The target is peptide deformylase from Bacteria candidate phyla.

Target sequence: MALKIIQEPDTLLHLKCEPVVNFEEAKHIAGELLTVIKSVSKWRNRWLGFAANQIGYSKRIIALRKVKNEYEILVNPILVEKRFPFPSIEKCYSLNPKEKYLVRRYLWTRVKYQDLNSNSREMTLRGPSAIYQEMDHLDGILVSEVGLRIL

Starting minibinder sequence: QEEELEELLEEAYESIFEIIEKNDEEDLEAAIEVFEEMSEYFGDDEDELMEIVAKKFEKLKKLAKKALKKVEKKQ

Computed backbone of the complex, before any changes:
Amino acid sequence: MALKIIQEPDTLLHLKCEPVVNFEEAKHIAGELLTVIKSVSKWRNRWLGFAANQIGYSKRIIALRKVKNEYEILVNPILVEKRFPFPSIEKCYSLNPKEKYLVRRYLWTRVKYQDLNSNSREMTLRGPSAIYQEMDHLDGILVSEVGLRIL
Amino acid sequence: QEEELEELLEEAYESIFEIIEKNDEEDLEAAIEVFEEMSEYFGDDEDELMEIVAKKFEKLKKLAKKALKKVEKKQ
Repeated sequence: MALKIIQEPDTLLHLKCEPVVNFEEAKHIAGELLTVIKSVSKWRNRWLGFAANQIGYSKRIIALRKVKNEYEILVNPILVEKRFPFPSIEKCYSLNPKEKYLVRRYLWTRVKYQDLNSNSREMTLRGPSAIYQEMDHLDGILVSEVGLRIL
Repeated sequence: QEEELEELLEEAYESIFEIIEKNDEEDLEAAIEVFEEMSEYFGDDEDELMEIVAKKFEKLKKLAKKALKKVEKKQ
């Protein structure tokens, strides 16, 4: 169970995740998210993320790799501003690894969230960012549902 | 499919002009990275249409780089 990435057609991927209230639970989930994201991020992915439901928890927690090997855990994230529509080529570890999708995202993003100690935080993200795909995961939406499949 | 790709190209074109007007170095650097990735991805395809798309992204990258050099010279 731990370190296993849930694959389509598992129904867990299609459920809207619940807000986090128990932050001790959030710390546990965050530890598993960090283990997973680090296990796949060794060589290539500049802009990588995972949502908790991809590893079996229907809770609103995501992990983002920012730059180099810096990771951020966002609890109860909310997108508050987005600017500069931009194309993104994305794939998803919960889908066929050979399938890529062209999708509209944004080059500049502001997000509000809580850290693992329940403190309110805000972050600005620029460039190719996993934030939009991870927010979609929390709403039970896969990139295959919103993007144009490309080869 | 071609229509959706064309819309994304047009949006990227409009976005880059807004980014240039904002004159923010980090936004320009991020845009260049995306245009490079797109140019490389579509340029690897032997399809003539995809090569045209790659060239359009390459032009957008050059536009962003030119603007970035202006920002750097003001320093």

Every structure and outcome below is a computational prediction, not a laboratory result.

## Trial 1: position 12

Each trial edits the best binder so far, called the template. With A to M at position 12, the binder is predicted to grip the target far less tightly. Its A12, in the first helix, only grazes target P85, F86 and P87, and the variant has no reliable placement. Methionine may be too long for this space.

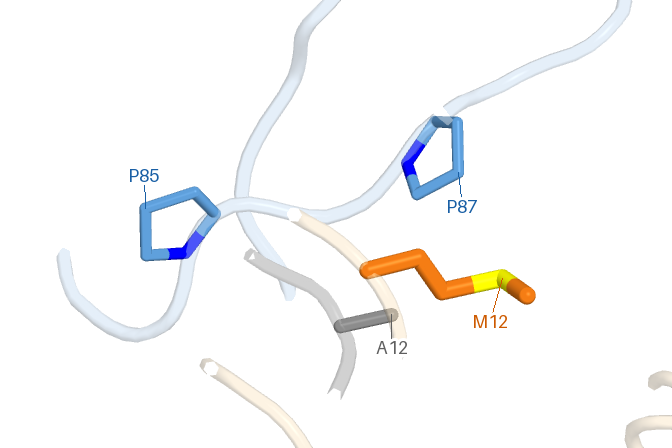
A to M at binder position 12, with the old side chain gray, the new one orange and target P85 and P87 blue. The close-ups each come from a single predicted structure, whose polar contacts are dashed; the text counts only contacts that most of the models share.

## Trial 2: position 19

The edit I to H at position 19 appears to impair predicted binding severely. Binder I19, in the first helix, rests against target F84 and F86, whereas the histidine variant finds no convincing position. A polar ring is probably a poor substitute for an aliphatic side chain on this hydrophobic patch.

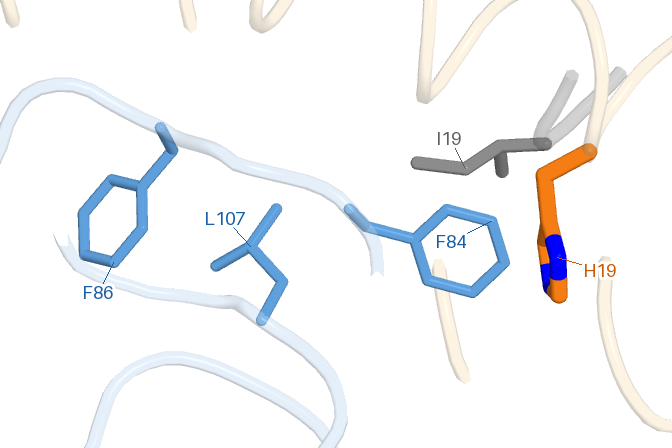
I to H at position 19, beside target F84, F86 and L107.

## Trial 3: positions 8, 22 and 26

With L to K at position 8, K to E at position 22 and E to D at position 26, the predicted hold is far looser than the template's. Originally, binder L8 lies against target L102 and R104, K22 sits near the like-charged target R83, and E26 forms a salt bridge with target R126. The variant's placement is uncertain. Lysine beside R104 could be repelled, but no edit is isolated.

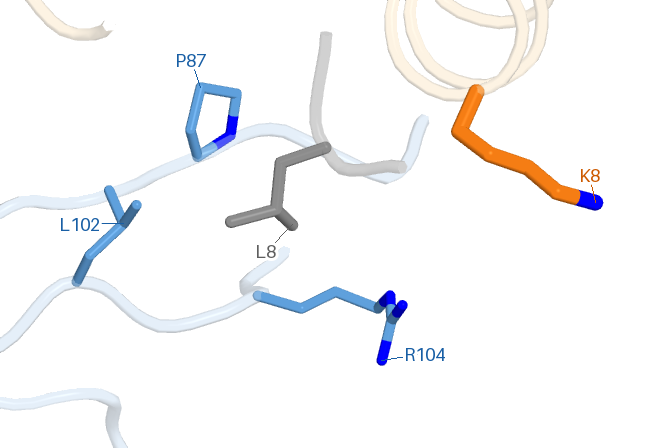
L to K at position 8, overlaid on the template's pose, with target P87, L102 and R104.

## Trial 4: positions 18, 22 and 31

Carrying E to R at position 18, K to E at position 22 and A to P at position 31, the binder is expected to attach much less firmly. In the template, E18 touches target F84 and A31 touches target F86; the variant cannot be placed with confidence. Proline may disrupt the second helix, although the two charge reversals could also contribute.

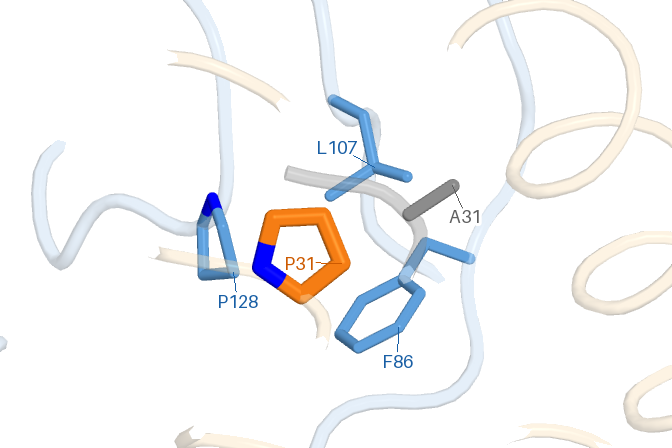
A to P at position 31, near target F86, L107 and P128.

## Trial 5: positions 18, 33 and 42

Together, E to R at position 18, E to K at position 33 and F to Y at position 42 greatly destabilize the modelled complex. Binder E33 normally pairs with target R46 and touches P128, while binder F42, in a loop, brushes target I89. No dependable arrangement emerges. Lysine could turn the attraction to R46 into repulsion, but the edits cannot be separated.

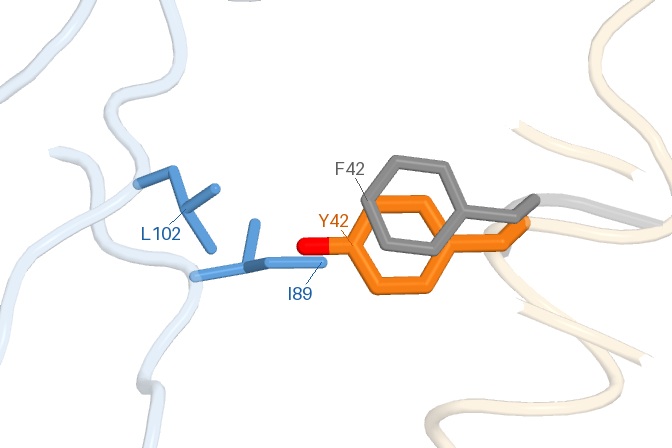
F to Y at position 42, overlaid on the template's pose, with target I89 and L102.

## Trial 6: position 22

The binder with K to Q at position 22 is predicted to grip about as tightly as before. Glutamine removes a positive charge near target R83 and only skims R83 and F84, while binder E18 gains a salt bridge to R83. These seemingly favorable changes bring no clear benefit, and the template keeps K22.

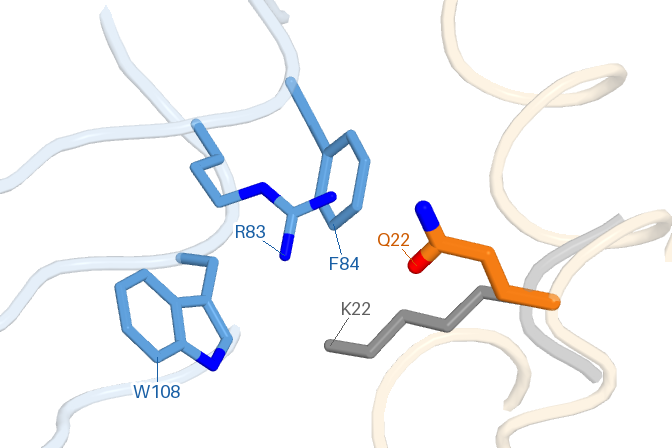
K to Q at position 22, near target R83, F84 and W108.

## Trial 7: positions 1, 19 and 57

The edits Q to N at position 1, I to L at position 19 and F to L at position 57 appear to impair predicted binding. Binder N1 scarcely reaches target L148, which Q1 lay against. L19 keeps target F84 but loses F86, and L57, in the third helix, lacks the contact F57 made with target P87. Nearby contacts rearrange, and reduced packing at any of the three sites could explain the decline.

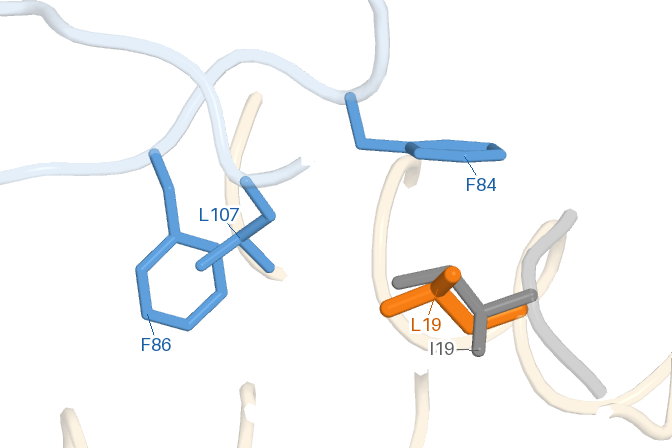
I to L at position 19, beside target F84, F86 and L107.

## Trial 8: position 15

Judged against the template, S to T at position 15 gives a far looser predicted hold. Binder S15, in the first helix, fits against target F84 and F86 and hydrogen bonds to the backbone of P85. Threonine retains a hydroxyl, yet the variant has no trustworthy placement, suggesting that even one extra methyl group is hard to accommodate.

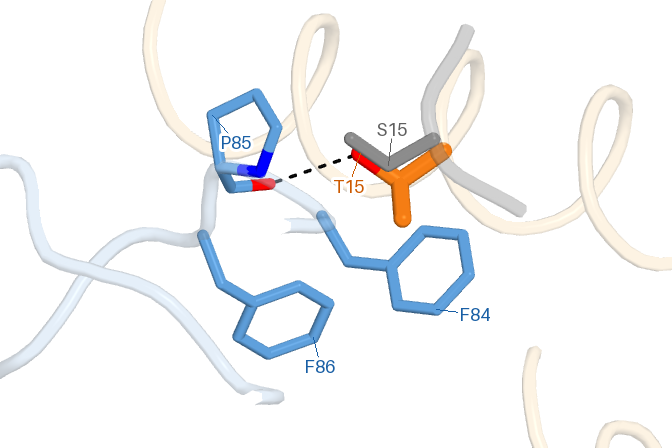
S to T at position 15, beside target F84, P85 and F86.

## Trial 9: position 34

Carrying V to S at position 34, the binder is expected to attach more firmly. Serine, in the second helix, touches target F86 and P128 just as valine did. Binder A12 now settles against F86 and P87, and I16 reaches F86, while binder S15 and A31 lose F86 and A30 loses target L107. The smaller side chain may let the helices seat more comfortably. This variant becomes the template.

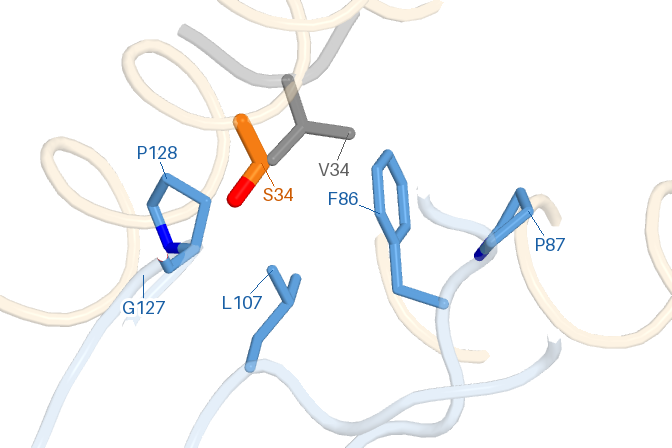
V to S at position 34, among target F86, P87, L107, G127 and P128.

## Trial 10: position 5

The edit L to K at position 5 destabilizes the modelled complex. In the current template, L5 of the first helix lightly touches target L102 and L148. Lysine does likewise and also grazes I150, while binder D47 loses a hydrogen bond to the backbone of target L151. A charge may be unwelcome among these hydrophobic residues, and the template keeps L5.

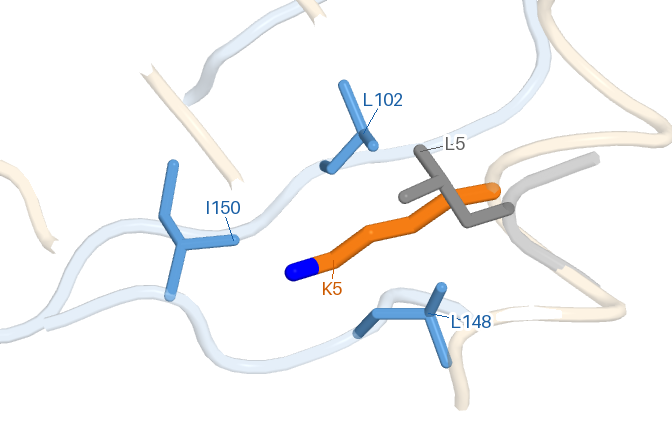
L to K at position 5, near target L102, L148 and I150.

## Trial 11: positions 16, 37 and 42

The binder with I to L at position 16, E to D at position 37 and F to L at position 42 is predicted to grip more tightly. Binder L16 gives up isoleucine's contact with target F86. D37, in the second helix, no longer packs against target R46 but preserves the salt bridge to it and the contact with P128. L42 sits against target I89, which phenylalanine only brushed.

Elsewhere, binder M38 gains target S88, and binder Y41 trades a hydrogen bond to target R46 for one from its backbone to K100. Binder M50 leaves I89, and K22 no longer sits close to target R83. A closer fit around I89 is plausible, though no single edit can take credit. All three enter the template.

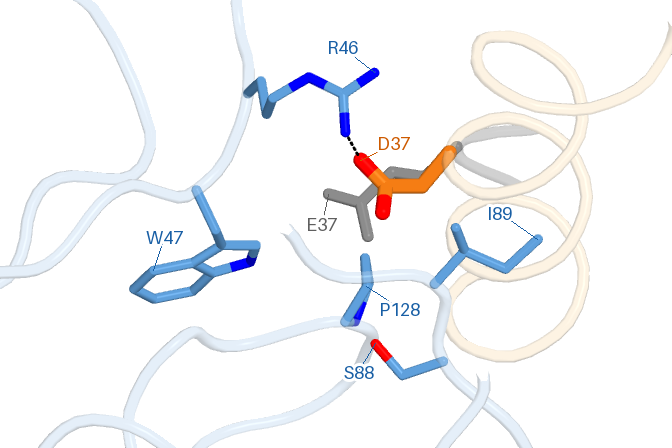
E to D at position 37, among target R46, W47, S88, I89 and P128.

## Trial 12: position 33

The edit E to A at position 33 appears to have little effect on predicted binding. In this template, E33 touches target P128 but no longer pairs with R46, and alanine preserves that touch. Binder D45 loses its salt bridge to target K100 without evident cost. The charge at position 33 seems dispensable here, but the edit is not carried forward.

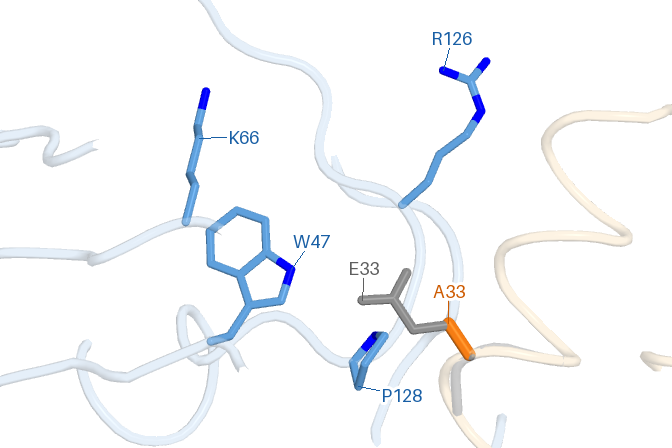
E to A at position 33, near target W47, K66, R126 and P128.

## Trial 13: position 15

Judged against the template, S to D at position 15 leaves the predicted hold far looser. Serine touches target F84 and donates a hydrogen bond to the P85 backbone; with aspartate, no credible placement remains. A carboxylate is larger and cannot donate that bond. As with threonine, the site seems to demand serine's particular fit.

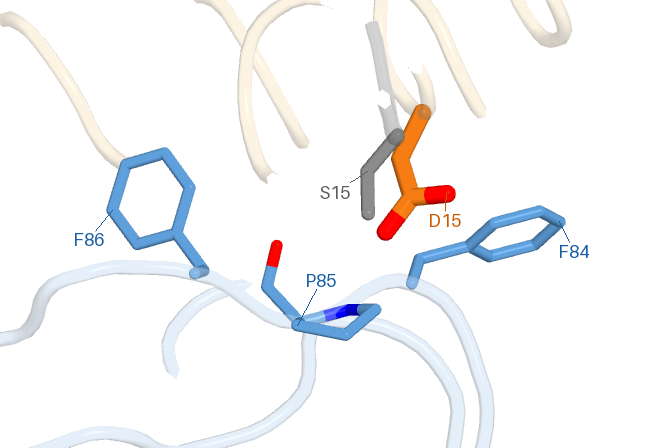
S to D at position 15, beside target F84, P85 and F86.

## Trial 14: positions 8, 15 and 16

Carrying L to A at position 8, S to D at position 15 and L to I at position 16, the binder is expected to attach much less firmly. Binder L8 had covered target L102 and R104, while L16 had no stable partner. The variant's position is unresolved. Because D15 alone is very damaging, little can be inferred about the other edits.

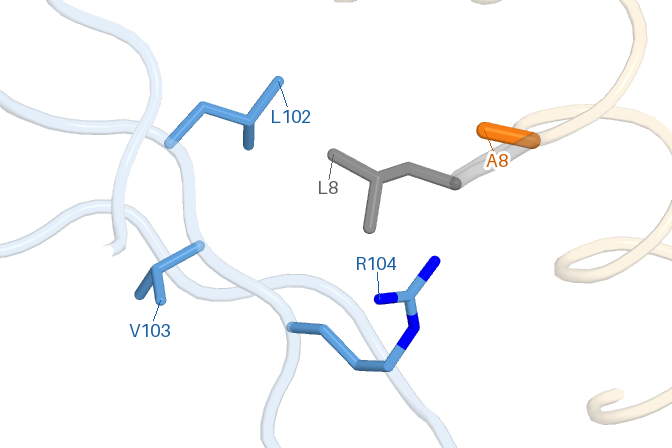
L to A at position 8, overlaid on the template's pose, with target L102, V103 and R104.

## Trial 15: positions 9, 15 and 37

Together, L to F at position 9, S to D at position 15 and D to F at position 37 greatly destabilize the modelled complex. The binder shifts, and F9 reaches target P87 where leucine had no lasting contact. D15 loses the hydrogen bond to target P85, and F37 exchanges the R46 salt bridge for packing against target R126 and G127. Binder L8 also leaves target L102. The new contacts apparently cannot replace the old.

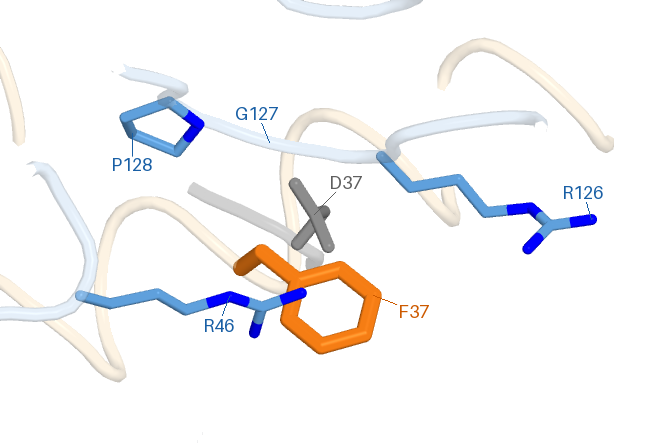
D to F at position 37, with the template overlaid on the variant's pose, near target R46, R126, G127 and P128.

## Trial 16: positions 5, 15 and 37

The binder with L to K at position 5, S to D at position 15 and D to F at position 37 is predicted to grip far less tightly. It shifts again, placing K5 against target L102 and I150, and F37 against target R126 and G127. D15 touches target P85 and forms a salt bridge with R104, but binder E11 loses its own bridge to R104. The new ion pair does not rescue this arrangement.

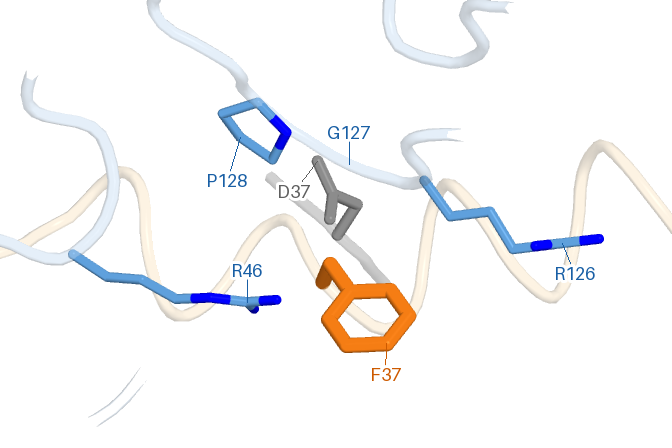
D to F at position 37, with the template superimposed on the variant's pose, beside target R46, R126, G127 and P128.

## Trial 17: positions 11, 15 and 34

The edits E to Q at position 11, S to V at position 15 and S to I at position 34 appear to impair predicted binding severely. No reliable placement is found. Glutamine lacks the charge that pairs with target R104, valine lacks the hydroxyl that bonds to target P85, and isoleucine adds bulk beside target F86 and P128. Any of these could contribute.

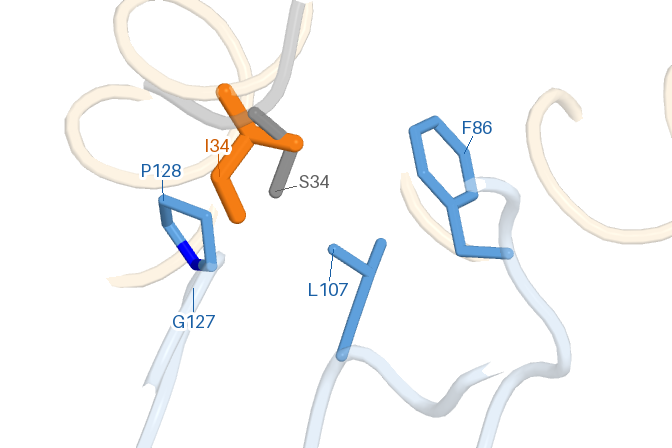
S to I at position 34, overlaid on the template's pose, with target F86, L107, G127 and P128.

## Trial 18: position 37

Judged against the template, D to F at position 37 alone gives a far looser predicted hold. Phenylalanine lies against target W47, giving up the R46 salt bridge and the P128 contact. Binder Y41 loses its backbone hydrogen bond to target K100, and binder K22 again approaches target R83. Aromatic packing seems a poor exchange for an acid facing R46.

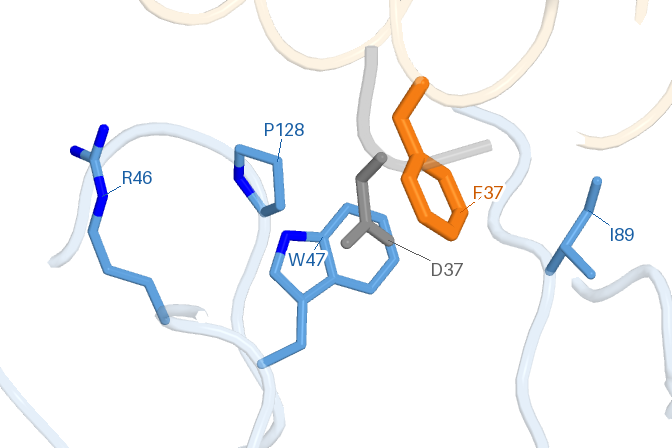
D to F at position 37, among target R46, W47, I89 and P128.

## The resulting design

The best design is the template from trial 11, combining V to S at position 34, I to L at position 16, E to D at position 37 and F to L at position 42. It is predicted to bind far better than the starting design, and its interface is modelled with confidence.

Final sequence: QEEELEELLEEAYESLFEIIEKNDEEDLEAAIESFEDMSEYLGDDEDELMEIVAKKFEKLKKLAKKALKKVEKKQ

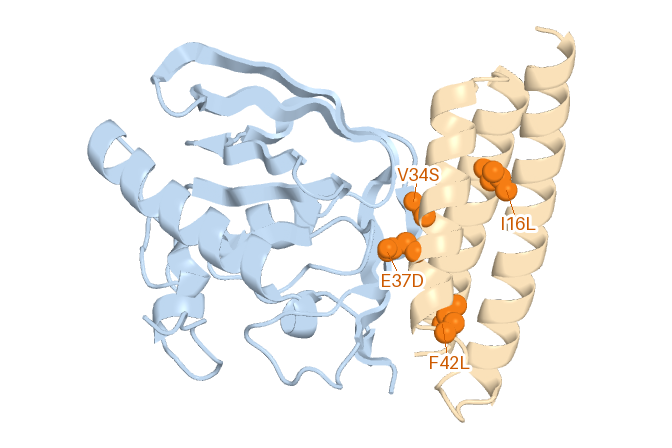
The final complex, with the target pale blue, the binder pale orange and side chains that differ from the start as orange spheres.

The predictions favor a binder that fits closely along target F84 to I89, with small side chains at the center of the interface. These are alanine at position 12 against F86 and P87, serine at 15 bonding to the P85 backbone, and serine at 34 against F86 and P128. Hydrophobic side chains surround them: binder I19 on target F84, F35 on F86, F57 on P87, L8 on L102, and M38, Y41 and L42 around I89. Of these, only position 19 is tested alone.

Acidic residues face the target's positive charges. The best supported is binder D37 with target R46. Binder E11 pairs with target R104, and binder E26 and D27 with target R126, although their individual worth is untested. Positions 22 and 33 tolerate the neutral replacements tried.

The predictions argue against added bulk at position 12, replacing serine at 15, histidine at 19, lysine at 5, and phenylalanine in place of the acid at 37.